# Side chains at the interface of a lysozyme minibinder

The starting design was a minibinder of 68 residues, with three helices and a long loop, modelled against lysozyme from *Halteria grandinella*. All structures and changes in binding described here were predicted by computation, and none was measured.

Target sequence: MDKFSTPSFNDHLSLIKHFEGYKGTTYKCPADVNTIGYGHTGKDVVDGMKITQEQGEKFLKEELKEHRGHVEKQFKGIPLKENQIGALTSFCYNVGPGNLNKSTLKKRILAGEDPNKVAKEELPKWNKAAGKELPGLSRRREAEAALFCK

Starting design: MTRDEKLMAIIAEARAEARRRFGEEWVREKLGSSPYAYNLGRKPGLGENEEEEALVRRYKERLLREVF

Structure prediction before any mutation:
């Protein structure tokens, strides 16, 4: 067993749940927005609302369907494995389909480069806020690259 | 307030303002769906007009001033 354990994930749902966290009752995010579950917001989230973890997962899965659709559309014609689609779905969920669409990662894969090589090189670059590296983003990108390359 | 807490607060504020001004779909498209997405548009030109770009620029400048 390695002396240092890095979290590994068998699918994008487990990965996202690890990095997003869960709360089963309505809470205020720092901008005073009603939030619940794995970060779900919207008019359906009212004060004092309670959900089960299963319902929180349902909200998250529904959101992830949209992002998976973006991945499948943007990479149409590329024979990606399920773990690869899952890793890109997690990335898309985090940074948005606009960023994925304009990424060097997408350009290189569509140009025919080895997807595993591209994921290992490009995902780690997405680890900054306002140009400053954040270790939490680096860990998240590392987990996504590992999932992609399984 | 810790640095990480300030970072999260500013990002949440940016996302809430963007949602009010540009709508939920804009936020999902340009900033992602995660409330823990710290990316305010890494690539230039993600916003398609000056108002969108100004919001992103203002919050990036605020992060540099108040967090970094």

The loop between helices 2 and 3 supplied much of the interface. Its Ser33 hydrogen-bonded to target Glu63 and His67, its Ser34 to target Glu20, and both made backbone hydrogen bonds with target Tyr93. Further along, binder Tyr38 lay against target Leu134 and Leu137, and binder Arg42 against target Trp126. Helix 1 rested on the target's Pro30, Ala31 and Leu134, helix 2 reached its Glu66, Gly98 and Asn99, and helix 3 covered its Ala130 and Lys132.

Each variant carried substitutions in the binder and was compared with the working design, the best one up to that point.

## Variant 1

Met8→Arg + Arg28→Val was predicted to be harmless but brought no gain, so it was not kept. Binder position 8, in helix 1, only grazed target Pro30 with either side chain. In helix 2, valine gave up the salt bridge from Arg28 to target Glu66, while binder Ser33 lost its hold on target Glu63 and binder Ala37 its packing on target Asn94. The unchanged outcome suggested that the salt bridge was dispensable.

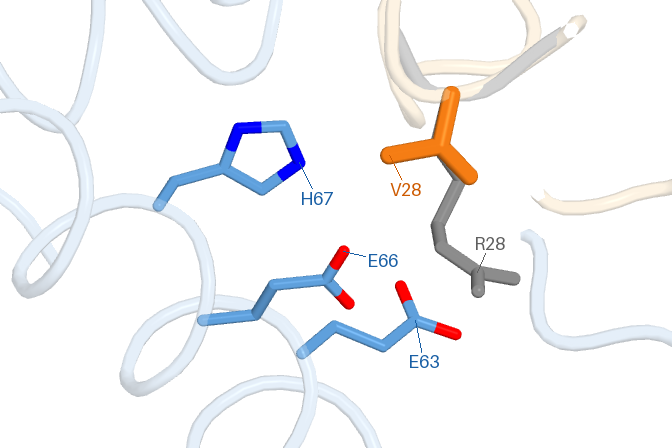
Arg28→Val near target Glu63, Glu66 and His67, with the old side chain gray, the new one orange and target residues blue. Each close-up shows one of several predicted models, with close polar atoms joined by dashes; the discussion ignores those that don't recur across predictions.

## Variant 2

Tyr38→Asp + Leu64→Met was predicted to be harmful, and the binder could no longer be placed reliably. Loop residue Tyr38 had covered target Leu134 and Leu137, and Leu64 in helix 3 had met target Ala130 and Lys132. A charged aspartate was probably a poor partner for leucines, although the methionine may have contributed.

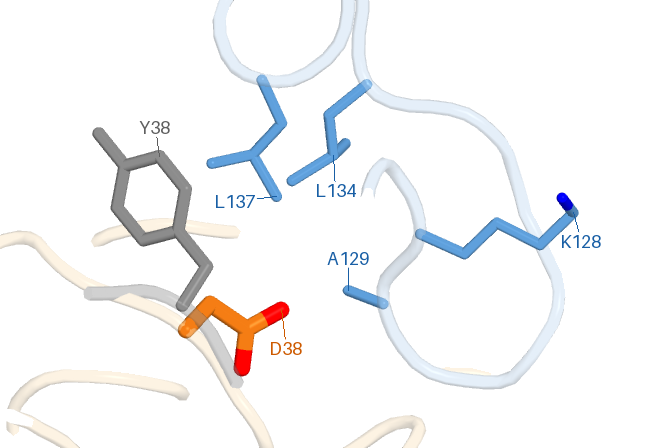
Tyr38→Asp beside target Lys128, Ala129, Leu134 and Leu137.

## Variant 3

The prediction for Glu25→Leu + Arg28→Ala, both in helix 2, was harmful. Binder Glu25 had no lasting contact with the target, and alanine could not replace the salt bridge to target Glu66. Yet variant 1 had tolerated losing that bridge, and with no dependable model of the new complex, the contacts left this result unexplained.

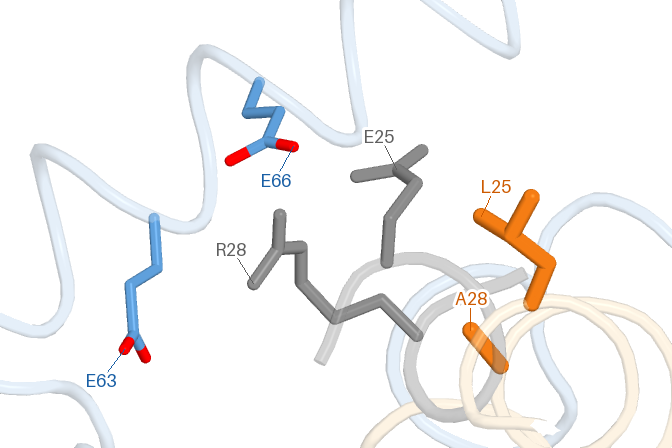
Arg28→Ala and Glu25→Leu with target Glu63 and Glu66.

## Variant 4

Arg28→His + Pro35→Asp came out as harmful in the prediction, with the binder's position uncertain. Besides the arginine that paired with target Glu66, it removed a loop proline that had rested on target Gly39. Proline restricts the backbone, so its loss may have loosened the loop beside the hydrogen-bonding serines.

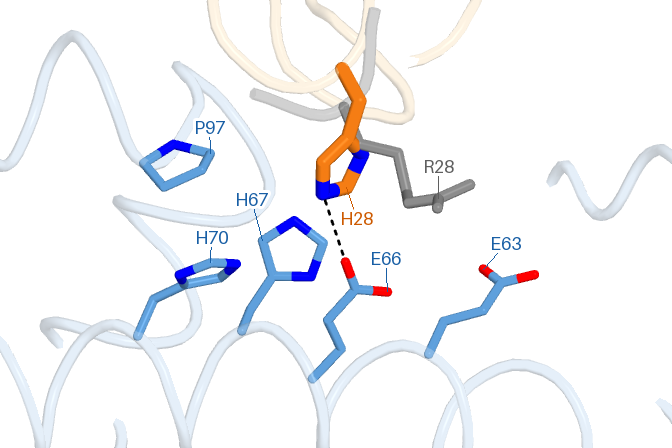
Arg28→His among target Glu63, Glu66, His67, His70 and Pro97.

## Variant 5

Arg28→Met + Asn39→Asp was predicted to do harm and gave no trustworthy bound arrangement. Methionine had no charge to offer target Glu66, and loop residue Asn39 had only brushed target Val95, Asn99 and Trp126. A new charge near those uncharged residues might have been costly, but the two effects could not be separated.

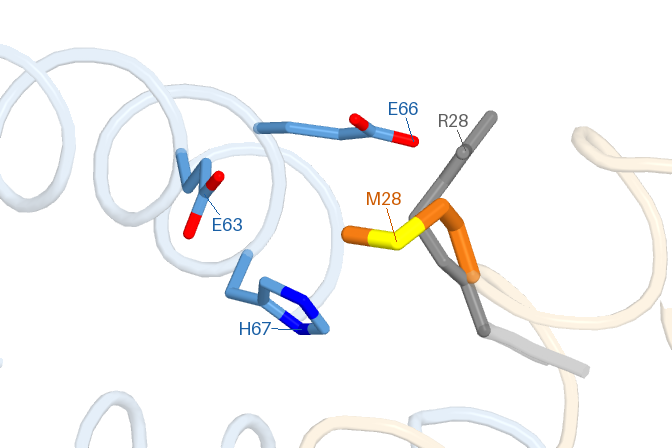
Arg28→Met near target Glu63, Glu66 and His67.

## Variant 6

Arg28→Val + Lys43→Ala was predicted to be very helpful and became the working design. Binder Val28 again traded the salt bridge for glancing contacts. In the loop, Lys43 had scarcely reached target Thr104, whereas Ala43 hydrogen-bonded through its backbone to target Asn99. Binder Ala9 gained packing on target Pro30, and the backbone of binder Tyr36 bonded to target Asn94, although binder Ala37 eased away from that residue.

Because Val28 had brought no gain in variant 1, the comparison pointed toward Ala43, whose small size may have let the loop settle closer. Neither substitution was tested alone, however.

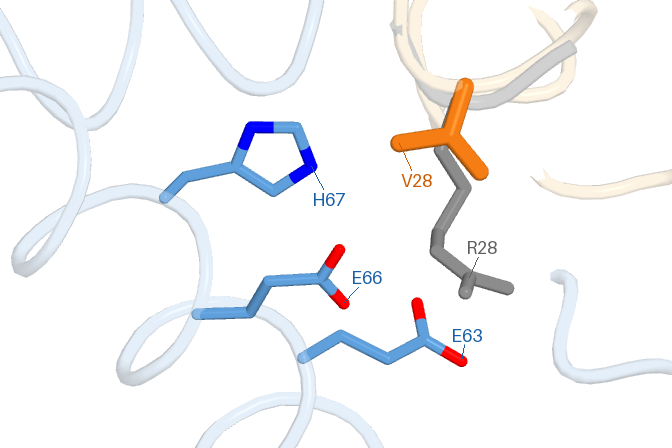
Arg28→Val alongside target Glu63, Glu66 and His67.

## Variant 7

Together, the loop substitutions Tyr36→Leu + Arg42→Pro were predicted to be harmful. Leucine still lay against target Glu20 but lost the tyrosine's hydrogen bonds to the target's Gly21 backbone and Asn94. Proline gave up the arginine's packing on target Trp126 and only skimmed target Asn99. Losing either the tyrosine hydroxyl or a long side chain across the tryptophan ring could have explained the decline.

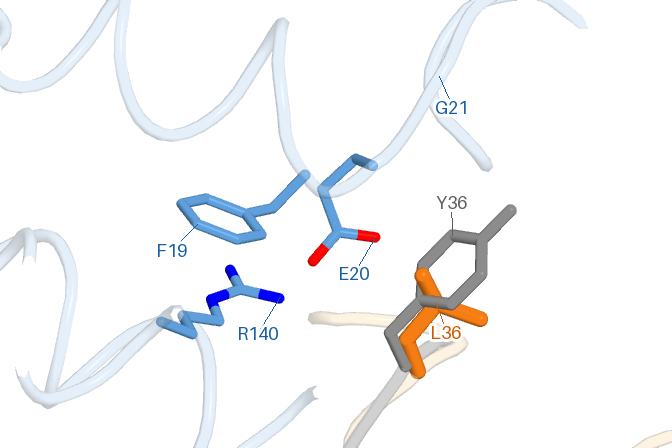
Tyr36→Leu with target Phe19, Glu20, Gly21 and Arg140.

## Variant 8

In helix 1, Leu7→Ile + Ala12→Glu was computed to be very harmful. Isoleucine kept the contact with target Leu134. Where alanine had met target Pro30, glutamate spread over target Cys29, Pro30 and Ala31, plausibly pressing a charge against a largely nonpolar patch. Binder Met8 gained packing on target Pro30, but binder Tyr36 lost its bond to target Asn94 and binder Phe68 its contact with target Ala129.

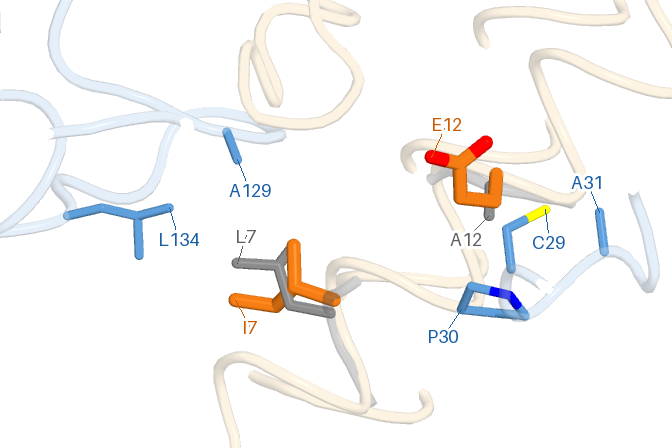
Ala12→Glu and Leu7→Ile with target Cys29, Pro30, Ala31, Ala129 and Leu134.

## Variant 9

Great harm was predicted for Pro44→Val + Phe68→Leu, and no convincing complex emerged. Loop residue Pro44 had hardly met target Lys102, whereas the binder's terminal Phe68 had spanned target Ala129, Lys132 and Leu134. A less rigid loop, a smaller hydrophobic side chain at the terminus, or both may have been responsible.

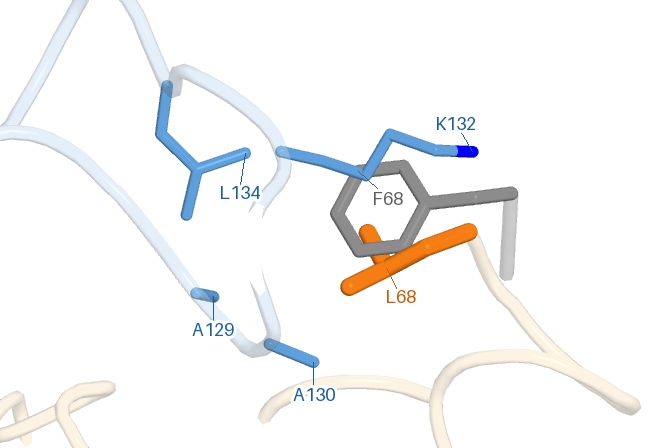
Phe68→Leu beside target Ala129, Ala130, Lys132 and Leu134.

## Variant 10

Gly32→Asp + Arg42→Trp was predicted to be strongly harmful, leaving the binding mode unresolved. Binder Gly32 had passed lightly along the target from Cys92 to Gly96, where there may have been little room for a side chain. Elsewhere in the loop, a rigid tryptophan may have been unable to copy the flexible arginine's fit on target Trp126.

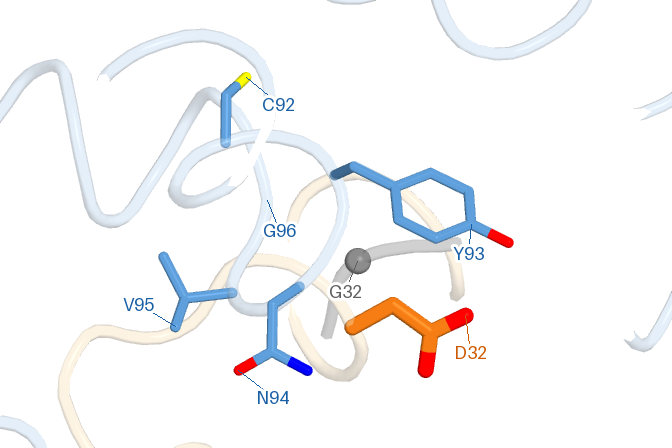
Gly32→Asp near target Cys92 through Gly96, with the variant laid onto the earlier design's pose.

## Variant 11

Ala16→Leu + Ala37→Glu was very harmful in the prediction. Binder Ala16, in helix 1, had just reached target Ala31 and Val33, and loop residue Ala37 had just reached target Asn94. Light contact need not mean free space, and the larger replacements may have crowded the target, though the model was too uncertain to show this.

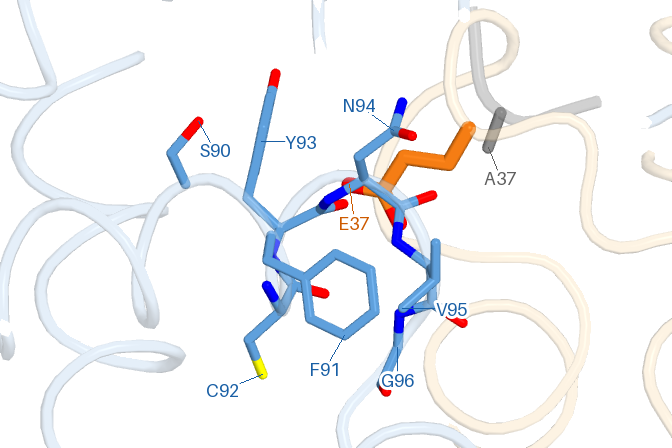
Ala37→Glu near target Ser90 through Gly96, with the variant superimposed on the earlier design's pose.

## Variant 12

Met8→Arg + Gly47→Leu was predicted to be very helpful, and both joined Val28 and Ala43 in the working design. The contacts did not explain the gain: binder Arg8 only grazed target Pro30, as methionine had, and loop position 47 made no stable target contact before or after. Replacing a flexible glycine might have steadied the loop, but that remained conjecture.

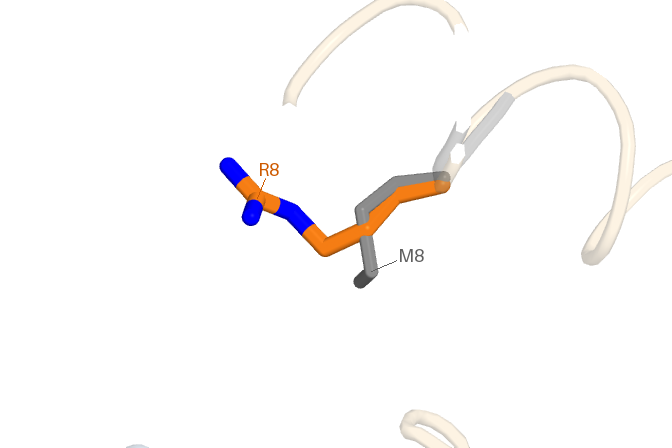
Met8→Arg, with no target residue close enough to be drawn.

## Variant 13

The computation found Ala43→Met + Phe68→Ser very harmful. Methionine kept the alanine's backbone bond to target Asn99 and its packing on target Asn99 and Lys102, and extended to target Ser103 and Trp126. Binder Tyr38 also picked up target Ala129. Serine, however, retained only a faint contact with target Lys132 from the patch that the phenylalanine had covered. Losing that hydrophobic cover plausibly outweighed the additions, although methionine could have carried its own cost.

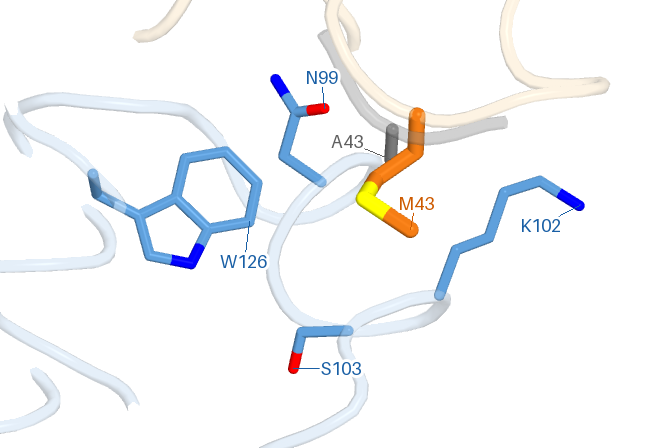
Ala43→Met among target Asn99, Lys102, Ser103 and Trp126.

## Variant 14

Ser34→Glu + Ala43→Ser was predicted to be severely harmful, and the binder found no reliable placement. Its Ser34 had hydrogen-bonded to target Glu20 and lain against target Tyr93. A longer, negative side chain would probably have been repelled by that glutamate. The accompanying serine added polarity where binder Ala43 had met target Asn99 and Lys102, and its share was unknown.

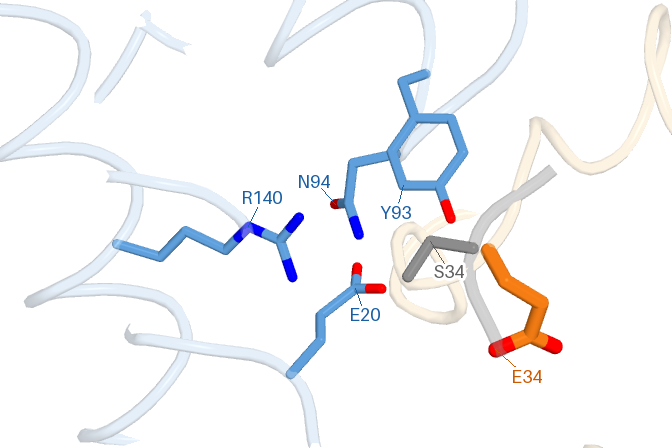
Ser34→Glu with target Glu20, Tyr93, Asn94 and Arg140, the variant overlaid on the earlier design's pose.

## Variant 15

For Lys30→Gln + Ala37→Asn, the predicted effect was harmful. Position 30 in helix 2 kept its backbone bond to target Asn99. Binder Ala37 had by now regained its packing on target Asn94, and asparagine added a bond to that residue's backbone and contact with target Val95. Binder Leu46 also reached target Asn99, but binder Tyr36 lost its bond to target Asn94 and binder Asn39 came off target Trp126. The new hydrogen bond may have come at its neighbours' expense.

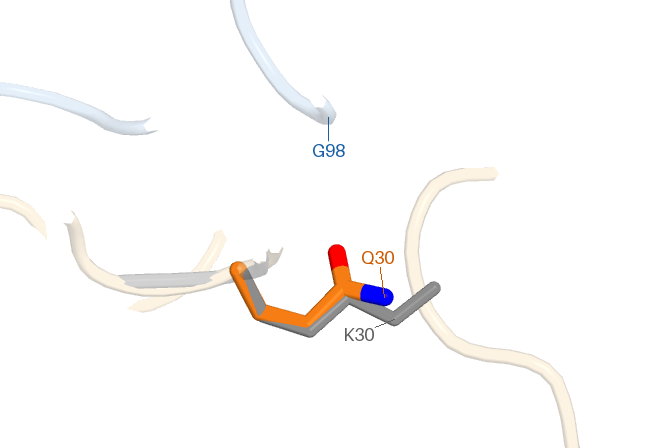
Lys30→Gln next to target Gly98.

## Variant 16

Ser34→Val + Lys60→Thr was predicted to be very harmful, and the binder shifted on the target. In helix 3, threonine preserved the lysine's contact with target Ala130. Valine lost the serine's bonds to target Glu20 and Tyr93 and sat against target Cys29 instead. Binder Ala9, Ser33 and Tyr36 lost packing on target Pro30, His67 and Glu20, respectively, though binder Leu46 gained target Asn99. Together with variant 14, this suggested that a small hydroxyl-bearing side chain at position 34 helped locate the loop.

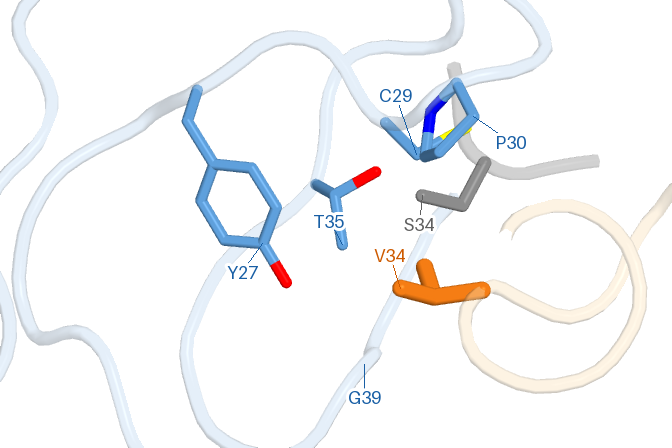
Ser34→Val with target Tyr27, Cys29, Pro30, Thr35 and Gly39, the old binder laid onto the new pose.

## Variant 17

Glu29→Asp + Leu63→Met was predicted to be helpful and was carried into the working design. In helix 2, the shorter aspartate gave up packing on target Pro97 and Gly98, kept the backbone-to-backbone bond with Gly98, and added a side-chain bond to that backbone. In helix 3, methionine met target Ala130 as leucine had. Binder Ser34 gained a bond to target Asn94, binder Tyr38 reached target Ala129, and binder Asn39 moved from target Trp126 to Val95. Better hydrogen bonding was a plausible reason, though the credit belonged to the pair.

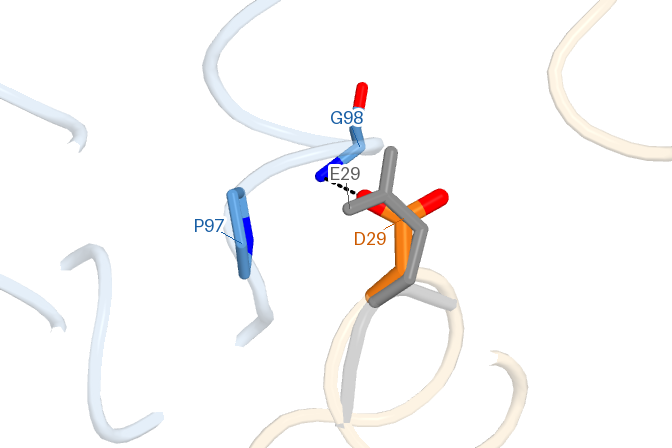
Glu29→Asp beside target Pro97 and Gly98.

## Variant 18

Ala43→Asp + Phe68→Leu was harmful according to the prediction. Aspartate stayed against target Lys102 but lost the alanine's bond and packing with target Asn99. Leucine met target Ala129 and Lys132 but fell short of Leu134, which the phenylalanine had reached. Binder Asn39 and Leu46 also came away from target Val95 and Asn99, respectively, suggesting a looser fit along the loop as well as at the terminus.

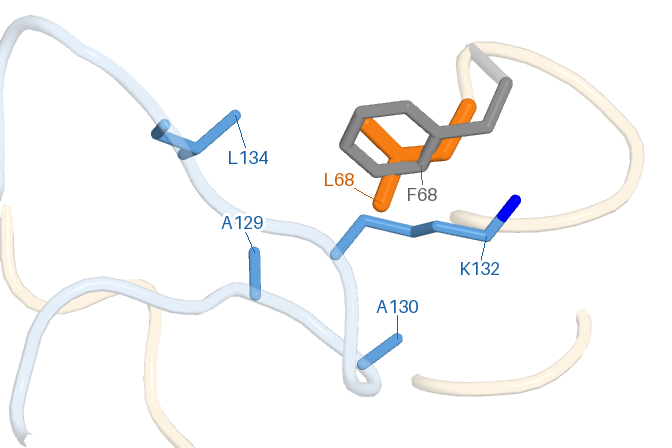
Phe68→Leu with target Ala129, Ala130, Lys132 and Leu134.

## The final design and what the target favored

The best design was variant 17, which carried Met8→Arg + Arg28→Val + Glu29→Asp + Lys43→Ala + Gly47→Leu + Leu63→Met. It was predicted to bind far better than the starting design, and its interface was modelled with confidence.

Final design: MTRDEKLRAIIAEARAEARRRFGEEWVVDKLGSSPYAYNLGRAPGLLENEEEEALVRRYKERMLREVF

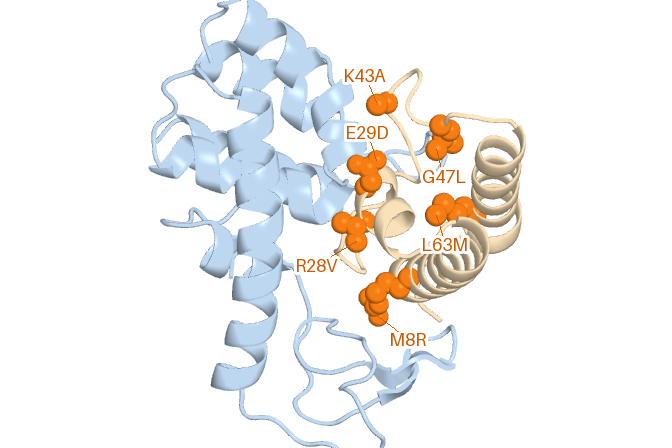
The whole final complex, with the target pale blue, the binder pale orange and side chains that differ from the start as orange spheres.

Since substitutions came in pairs, preferences at single positions remained inferences. The predictions favored a closely fitted loop rich in hydrogen bonds. Binder Ser33 and Ser34 offered small hydroxyl groups to target Glu63, His67, Glu20 and Asn94, binder Tyr36 reached the backbone of target Gly21, and a small, neutral Ala43 on the binder bonded through its backbone to target Asn99. Just before the loop, a short aspartate at binder position 29 suited the backbone of target Gly98.

Around this polar centre, the favored designs kept large side chains for packing: binder Tyr38 on target Leu134 and Leu137, binder Arg42 on target Trp126, and binder Phe68 across target Ala129, Lys132 and Leu134. They had valine and leucine at binder positions 28 and 47, and needed no salt bridge to target Glu66.

The predictions disfavored variants that replaced binder Ser34, shrank Phe68, enlarged the binder's Ala12, Gly32, Ala37 or Ala43, or removed its loop prolines. They also went against acidic side chains facing target Glu20 or the nonpolar patches, and against new contacts gained at the expense of the loop's existing hydrogen bonds.